Biochemist: One serine stands out at this site, the presumed catalytic nucleophile of our target, the secreted proline iminopeptidase from Christiangramia.

The target sequence is: MSIDQFNISSLVFLFLSFFLIENSSAQQKEIFEYSDGKIAYQTFGKGFPVLIINGGPGMNSNGFASLAKMLSENNTTIIYDQRGTGKSKLKELNASNMTIDLMVEDIEVLRQELGFEQWIVLGQSFGGMLAYAYAAKYPERVNAMIQSHSGGMSLRNVGSFSIMNRLTEAENDSLVHYSAMMHTSPGNPRLAKKRAYFMAKAYLAGTEHENTVAERLLEVNRDLNSMIWGNMRSNNFDKTPEMREFQNKVLIIHGLQDVVPIEIAEFAHEVLSNSELLKIEDCGHYGWLDRPDVYLKKVKEFLKANSININP

The starting minibinder is: MKKGMTPEEEHEYLMILIQAYLERIFMILDGGADYDIVNSLMNIFKGYSIEELKVVLETLQKL

In silico complex, binder last:
């Protein structure tokens, strides 16, 4: 056998094997069917399970895959597409099926499908609000909770969110400009990206990740967003009474430059008797983007301290 | 503002700007806006005169 023939065939086989291995580990979503439709999810790593609930509402989970990977060193991290978003299709999509209560039940369906008795739950923004609702109904399933840049446990102070205070005068003018141009040219993807870029500046303290956040903001489904906010208002969403009785550990993380007022995090800390509040300087709405050094260190320490150690 | 617009064109131009300012003001989590509030206000403003819309716009620009 000539060295040239053997080496070429071996290199092609190794390349194809490597490509297949990397593709099989790529971020493919798993999908299962249940009574209301389909739930799509992804898992990363191995260890005590951590559910990561993305913000929105009305956004898929793709923008949280990088966070899930970064937290998977010693944990199984899970992200999922919330009902009606991404690949989680409903049999019937209407306002009566877009409720916080049903979104809570979806989390339980996912836990049962994956075979976990308990998990740590990390919720970001709206995902923090959904995490409070889940912990209120299924506290025995929540070993510990992380409230990341959270919208809070009630609708208190939602009206005090301030995009304008986060932007310079010139950035505010640009945001208004592109919003107006989109009304003149509906569906123009260049204008949508420009508007999202200036919106993204409000959600960040730094300038490195503006395009990443802009791409995420383009994923919002406005109809789903409106239905879920409408449900929360009509039911007077408030989990404060239940959270006064929640006894497991809660880490509350909030950026000092967040469009969500720090008072929401401070109130949560007041209510949650077994909680810790971390305020991060030079940090907006996406702490793992603005301050990965502080955010990831603290979250990984919390996961290590609150993961149940399963003997090999 | 463009010179030479018809009154109908000027009215629409002012409405576009007013809507953009309202969307910024009522922006909520992750880039959403309270479109129920924005749409309700836009329906009210649709019946305003050009001079009334100019007052609305000037007010919104000061926020």
């Amino acid at each position: 056998m000539s060295i040239d023939q053997f080496n070429i065939s071996s290199l092609v086989f190794l390349f194809l094997s490597f490509f297949l291995i990397e593709n099989s580990s790529a971020q493919q979503k798993e999908i299962f069917e249940y009574s209301d439709g389909k739930i799509a999810y992804q898992t990363f790593g191995k260890g005590f399970p951590v559910l990561i609930i993305n913000g929105g509402p009305g956004m898929n989970s793709n923008g949280f895959a990088s966070l899930a990977k970064m937290l998977s060193e010693n944990n199984t991290t899970i992200i999922y597409d919330q009902r009606g978003t991404g690949k989680s299709k409903l049999k019937e999509l209407n306002a009566s099926n877009m409720t916080i209560d049903l979104m809570v039940e979806d989390i339980e369906v996912l836990r049962q499908e994956l075979g976990f008795e308990q998990w740590i739950v990390l919720g970001q923004s709206f995902g923090g609000m959904l995490a409070y609702a889940y912990a209120a109904k299924y506290p025995e399933r929540v070993n510990a909770m992380i409230q990341s840049h959270s919208g809070g446990m009630s609708l208190r102070n939602v009206g005090s969110f301030s995009i304008m205070n986060r932007l310079t005068e010139a950035e505010n003018d640009s945001l208004v400009h592109y919003s107006a141009m989109m009304h003149t040219s509906p569906g123009n993807p260049r204008l949508a990206k420009k508007r999202a870029y200036f919106m993204a500046k409000a959600y960040l303290a730094g300038t490195e990740h503006e395009n990443t956040v802009a791409e995420r903001l383009l994923e919002v489904n406005r109809d789903l967003n409106s239905m879920i906010w409408g449900n929360m208002r009509s039911n007077n969403f408030d989990k404060t009474p239940e959270m006064r009785e929640f006894q497991n550990k809660v880490l509350i993380i909030h950026g000092l430059q967040d469009v969500v007022p720090i008072e929401i995090a401070e109130f949560a800390h007041e209510v949650l008797s077994n909680s810790e509040l971390l305020k991060i300087e030079d940090c907006g709405h996406y702490g793992w983007l603005d301050r990965p050094d502080v955010y990831l260190k603290k979250v990984k320490e919390f996961l290590k301290a609150n993961s149940i150690n399963i003997n090999p | 503002m463009k010179k030479g617009m018809t009154p109908e064109e000027e009215h629409e131009y002012l409405m576009i700007l007013i809507q953009a300012y309202l969307e910024r003001i009522f922006m909520i989590l992750d880039g959403g806006a309270d479109y129920d509030i924005v749409n309700s206000l836009m329906n009210i403003f649709k019946g305003y005169s050009i001079e009334e819309l100019k007052v609305v716009l000037e007010t919104l620009q000061k926020l």

Structural biologist: That is the target's Ser125. All structures and binding outcomes here are computed, not measured. Mutated residues always belong to the binder, and the partners they touch to the target.

Biochemist: Tyr35, in the binder's second helix, packs against and hydrogen-bonds to target Arg222. What is the binding consequence of Tyr35Trp?

Structural biologist: Predicted binding is unaltered, so the start remains the running best. Tryptophan loses the hydrogen bond but rests against both Arg222 and Ser226, perhaps an even trade.

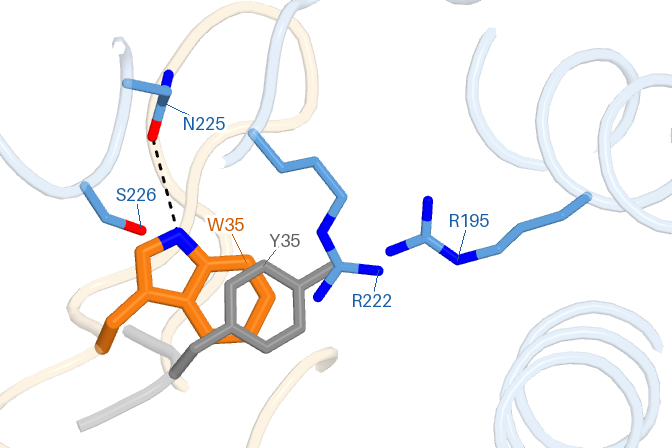
Tyr35Trp, with the old side chain gray, the new one orange, and target residues including Arg222 and Ser226 blue. Each close-up shows one of several predicted models, with close polar atoms joined by dashes; the text counts only contacts that most of the models share.

Biochemist: Tyr21, in the first helix, leans on Val176. Is binding preserved in Tyr21Arg/Tyr35Trp?

Structural biologist: No, it's predicted to be greatly reduced, with no reliable placement of the binder. Since Tyr35Trp alone is tolerated, I suspect the charge introduced beside nonpolar Val176.

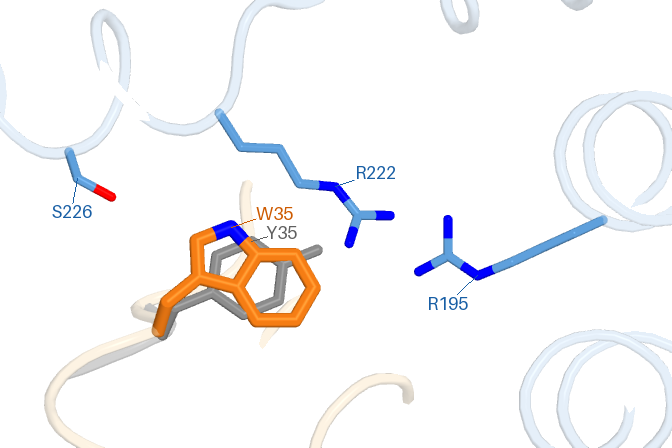
Tyr35Trp, with this candidate overlaid on the earlier pose, near target Arg195, Arg222 and Ser226.

Biochemist: Leu63, the binder's terminal residue, grazes Met164. What happens to binding with Leu63Lys?

Structural biologist: It's expected to stay put, and we keep leucine. Lysine also just brushes Met164, so this position probably contributes little.

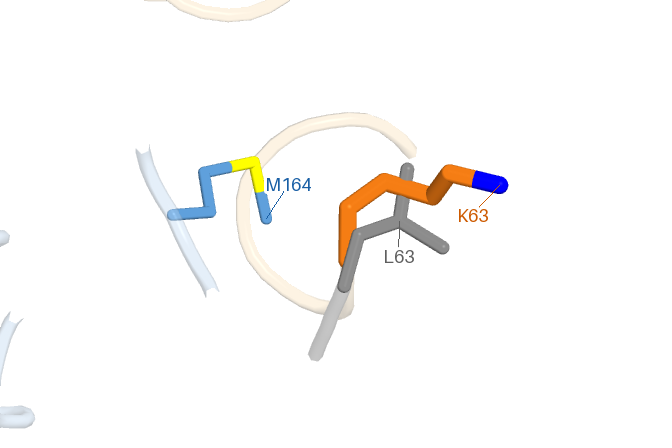
Leu63Lys beside target Met164.

Biochemist: In the first helix, Gln19 touches His183, while Arg24 lies against Met164, Leu175 and Val176 and hydrogen-bonds to Asn172. Following Gln19Asn/Arg24Asn, how does the candidate compare with the running best?

Structural biologist: It's predicted to bind comparably and isn't adopted. Asn19 retains His183, and Asn24 touches only Met164 and Leu175, suggesting that arginine's charge and hydrogen bond are dispensable.

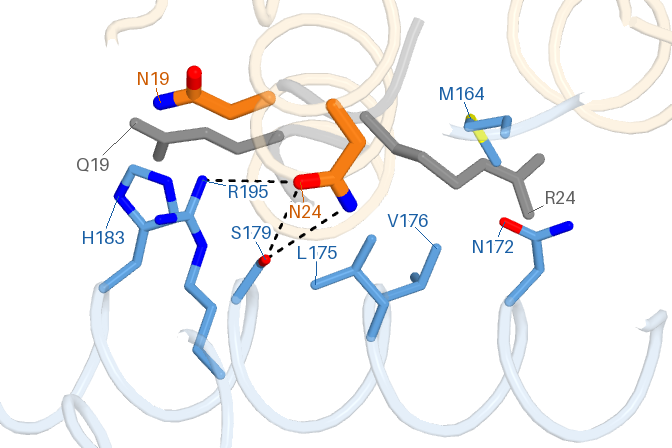
Gln19Asn/Arg24Asn with target Met164, Asn172, Leu175, Val176 and His183.

Biochemist: In the binder's loop, Leu29 nestles among Ser125, Phe126, Phe161 and Trp229. Asp30 touches Met59 and hydrogen-bonds with Tyr286, Tyr203 and the Gly56 backbone. How does Leu29Ile/Asp30Glu stack up?

Structural biologist: Roughly level in the predictions, so nothing carries forward. Ile29 only skims the target, while Glu30 keeps Met59 and Tyr286, reaches His285 and forms a salt bridge with Arg216. A gain may be offsetting a loss.

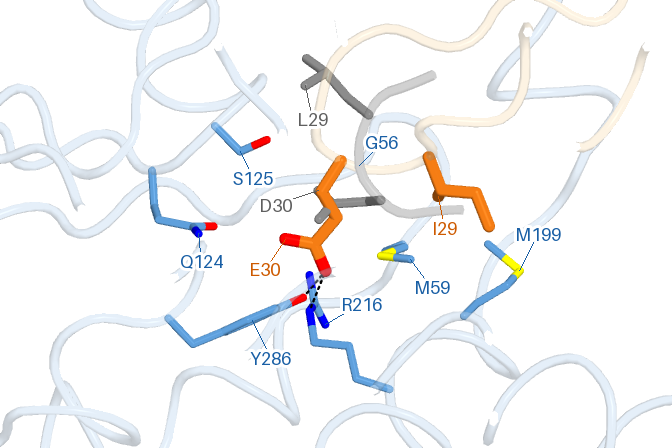
Leu29Ile/Asp30Glu among target Gly56, Met59, Ser125, Arg216 and Tyr286.

Biochemist: What does Asp30Met, replacing that same hydrogen-bonding aspartate, mean for binding?

Structural biologist: Reduced binding is predicted, without a trustworthy pose. Methionine's side chain presumably cannot satisfy the polar groups that meet the carboxylate.

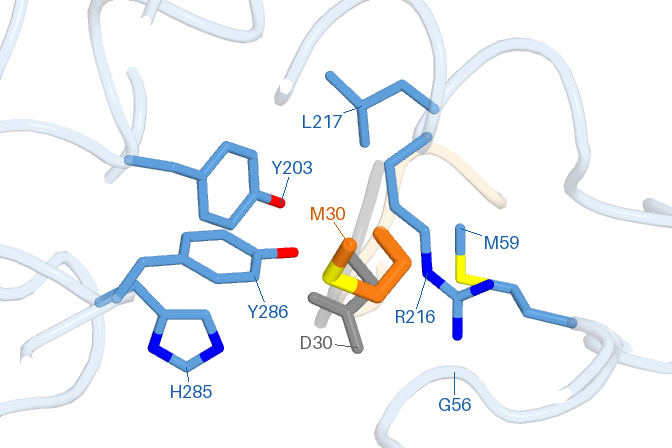
Asp30Met with target Gly56, Tyr203, His285 and Tyr286.

Biochemist: Leu17, in the first helix, scarcely reaches Ala180. Is binding preserved with Leu17Ile?

Structural biologist: Preserved and improved, by prediction, making this the running best. Ile17 also scarcely reaches Ala180, so its contacts don't explain the gain. Elsewhere, binder Glu23 gains a salt bridge to Arg195 and Ile28 meets Phe161, while Arg24 loses its hydrogen bond.

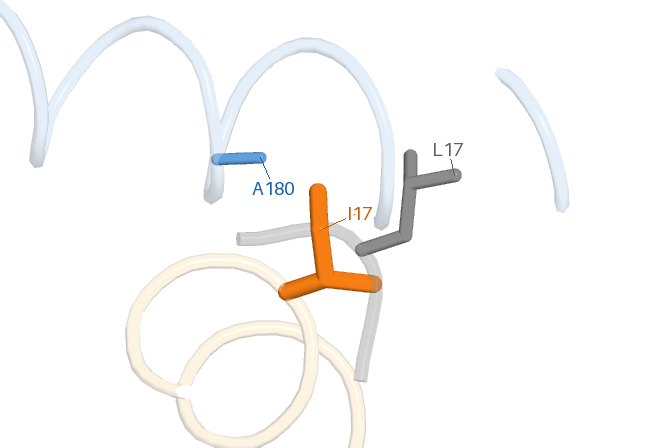
Leu17Ile beside target Ala180.

Biochemist: Gln19 rests on His183. In the loop, Gly32 grazes Met199, Tyr203 and Leu217, and Asp34 touches Trp229 and pairs with Arg233. What happens with Gln19Arg/Gly32Ile/Asp34Tyr?

Structural biologist: Predicted binding goes down. Arg19 keeps His183, Ile32 meets Val220 and Asn225, and Tyr34 lies against Val158, Trp229 and Arg233. The extra packing may not repay the lost salt bridge or glycine's flexibility, though no mutation is isolated.

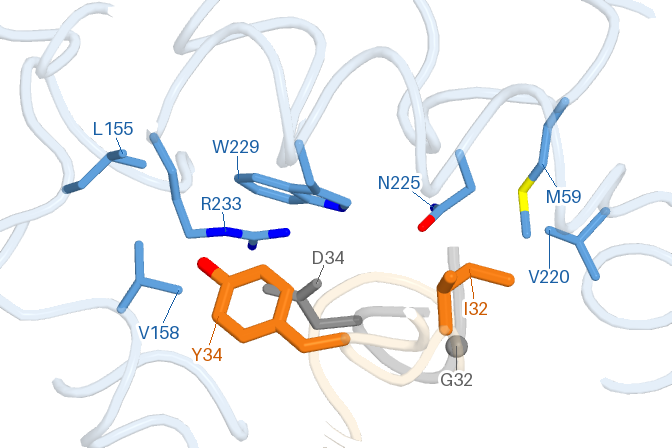
Gly32Ile/Asp34Tyr with target Val158, Val220, Asn225, Trp229 and Arg233.

Biochemist: Helical Ala20 fits against Val176, Ser179 and Ala180, and the loop's Met27 against Ile163, Leu175 and Met199. How does Ala20Ile/Met27Ile compare with the running best?

Structural biologist: It's predicted to bind far worse, and its placement is uncertain. Branched isoleucine could crowd alanine's niche, fit poorly where flexible methionine lies, or both.

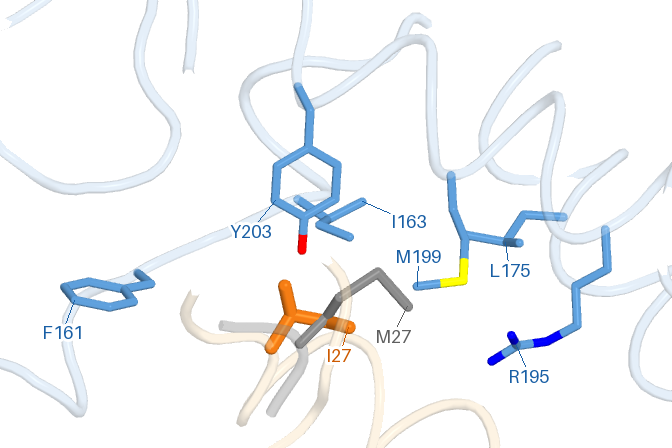
Met27Ile with target Ile163, Leu175 and Met199.

Biochemist: Tyr35 now contacts Arg222 and Asn225, and Leu63 still grazes Met164. Where does Tyr35Asp/Leu63Ile stand?

Structural biologist: Behind the running best on computed binding. Asp35 pairs with Arg222 and hydrogen-bonds to Ser226, and Ile63 stays peripheral. However, binder Glu23 loses its salt bridges to Arg195 and Arg222, so the new pairing may come at their expense.

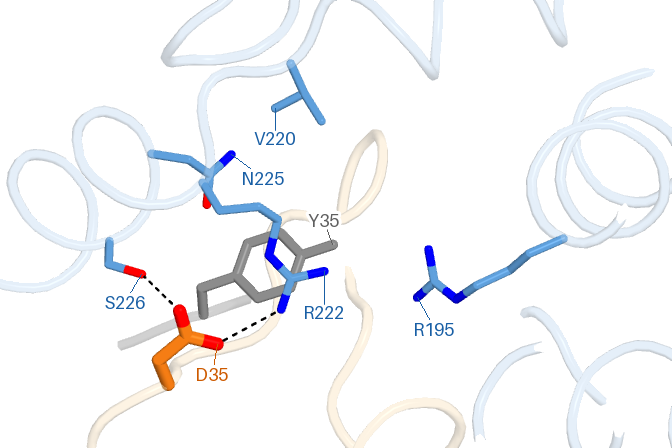
Tyr35Asp with target Arg195, Arg222, Asn225 and Ser226.

Biochemist: The loop's Gly31 hydrogen-bonds to target Gly56, backbone to backbone, and Asn39 in the second helix brushes Ser226. What is the consequence of Gly31Asn/Asn39Tyr?

Structural biologist: Sharply reduced predicted binding, with no dependable pose. The loop may need glycine's small size and flexibility, but the bulky tyrosine could also be responsible.

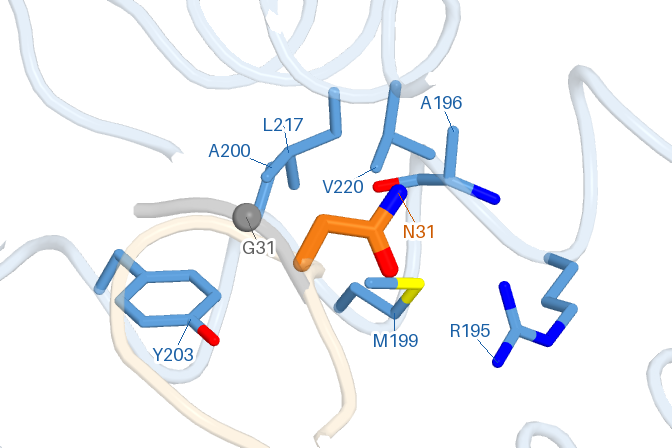
Gly31Asn, overlaid on the earlier pose, near target Met199, Tyr203 and Leu217.

Biochemist: Asp36, in the second helix, touches Ser226, Trp229 and Gly230 and forms a salt bridge with Arg233. Is binding preserved with Asp36Pro?

Structural biologist: No, modelled binding is reduced. Proline makes no lasting target contact, and losing aspartate's interactions plausibly matters in this background.

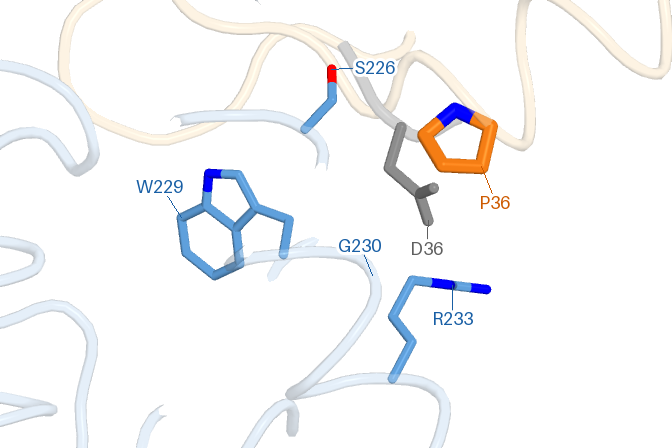
Asp36Pro with target Ser226, Trp229, Gly230 and Arg233.

Biochemist: Gln19 still meets His183, and Arg24 lies across Ile163, Met164, Asn172, Leu175 and Val176. What happens with Gln19Arg/Arg24Ile?

Structural biologist: Predicted binding goes up substantially, and this becomes the running best. Arg19 keeps His183, Ile24 covers Ile163, Met164, Leu175 and Val176, and binder Tyr21 gains Met164. That greasy patch probably suits isoleucine better than a charged or polar residue, although the credit belongs to the pair.

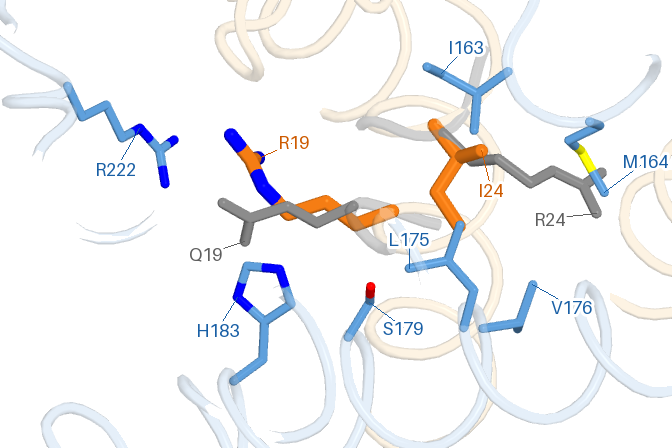
Gln19Arg/Arg24Ile with target Ile163, Met164, Leu175, Val176 and His183.

Biochemist: Ile17 lightly touches Ala180, and Asp34 pairs with Arg233. Following Ile17Val/Asp34Thr, how does the candidate compare?

Structural biologist: It's expected to bind far worse than the running best. Val17 has no persistent contact, and Thr34 merely grazes Arg233. The lost salt bridge is a plausible cause, as in the Asp34Tyr candidate, but position 17 can matter despite its sparse contacts.

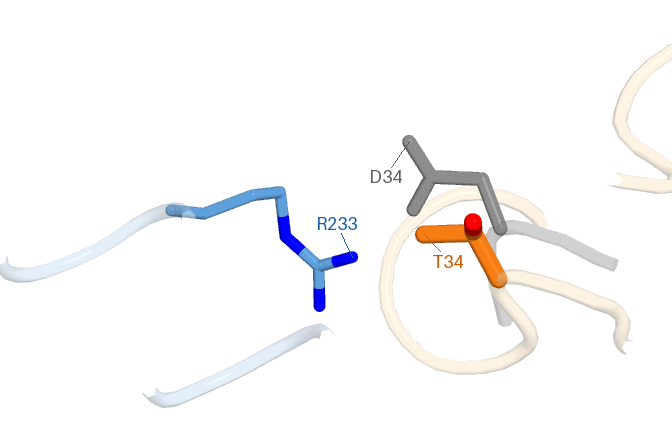
Asp34Thr beside target Arg233.

Biochemist: In the loop, Ile28 rests on Trp229, while Asp30 now touches Met59 and hydrogen-bonds to Ser125 and His285. Asp36 pairs with Arg233. How does Ile28Val/Asp30Glu/Asp36Pro stack up?

Structural biologist: Ahead on predicted binding, so it becomes the running best. Val28 touches Val158 and Trp229. Glu30 lies against Tyr203 and His285 and hydrogen-bonds to Tyr286 and the Gly56 backbone, while Pro36 has no stable partner. Since proline alone is unfavorable in the earlier background, a better-seated loop may outweigh its cost.

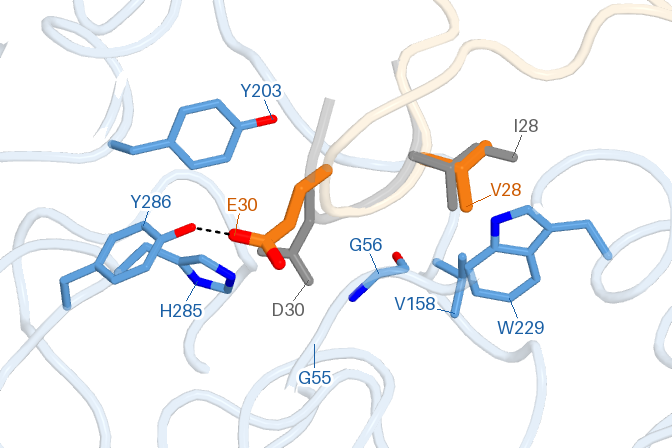
Ile28Val/Asp30Glu with target Gly56, Val158, Tyr203, Trp229, His285 and Tyr286.

Biochemist: Val28 sits against Val158 and Trp229, Gly32 skims Asn225, and Pro36 holds on to nothing. What does Val28Ser/Gly32Tyr/Pro36Leu do to binding?

Structural biologist: Much weaker binding is predicted, with no credible pose. Serine may give up nonpolar packing and tyrosine may crowd the loop, but their effects can't be separated from leucine's.

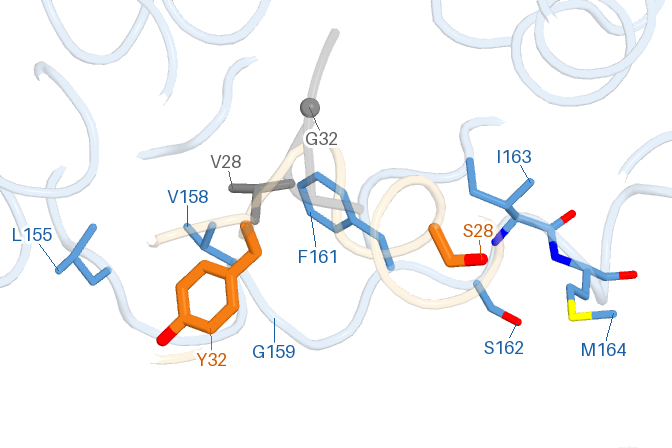
Val28Ser/Gly32Tyr, overlaid on the earlier pose, near target Val158, Phe161 and Ile163.

Biochemist: Which candidate ranks highest overall?

Structural biologist: The one carrying Leu17Ile/Gln19Arg/Arg24Ile/Ile28Val/Asp30Glu/Asp36Pro. It's predicted to bind far better than the start, with a confidently modelled interface.

Its sequence is: MKKGMTPEEEHEYLMIIIRAYLEIIFMVLEGGADYPIVNSLMNIFKGYSIEELKVVLETLQKL

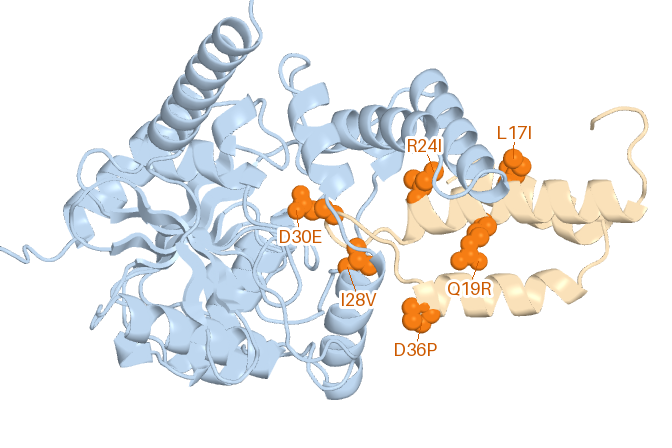
The whole final complex, with the target pale blue, the binder pale orange, and side chains that differ from the start as orange spheres.

Biochemist: So what does this target want from a binder?

Structural biologist: The predictions favor a largely nonpolar face on the first helix. Binder Ile16 meets Ala180 and Thr184, small Ala20 fits against Ser179 and Ala180, and Tyr21 and Ile24 cover the patch around Met164 and Val176. Alongside, binder Arg19 packs against His183 and Glu23 hydrogen-bonds to it. Isoleucine is preferred at 17, for unclear reasons.

In the loop, they favor hydrophobic side chains followed by an acid: Met27 on target Ile163 and Met199, Val28 on Val158 and Trp229, and Leu29 among Phe126, Phe161 and Trp229, then Glu30 bonding to Gly56 and Tyr286. Further along, they favor an acid at 34 for target Arg233 and an aromatic ring at 35 for Arg222.

They argue against methionine at 30 and probably arginine at 21. With less certainty, because those mutations come in combinations, they also discourage enlarging binder Ala20, Gly31 or Gly32, making position 28 polar, or removing the charge from Asp34.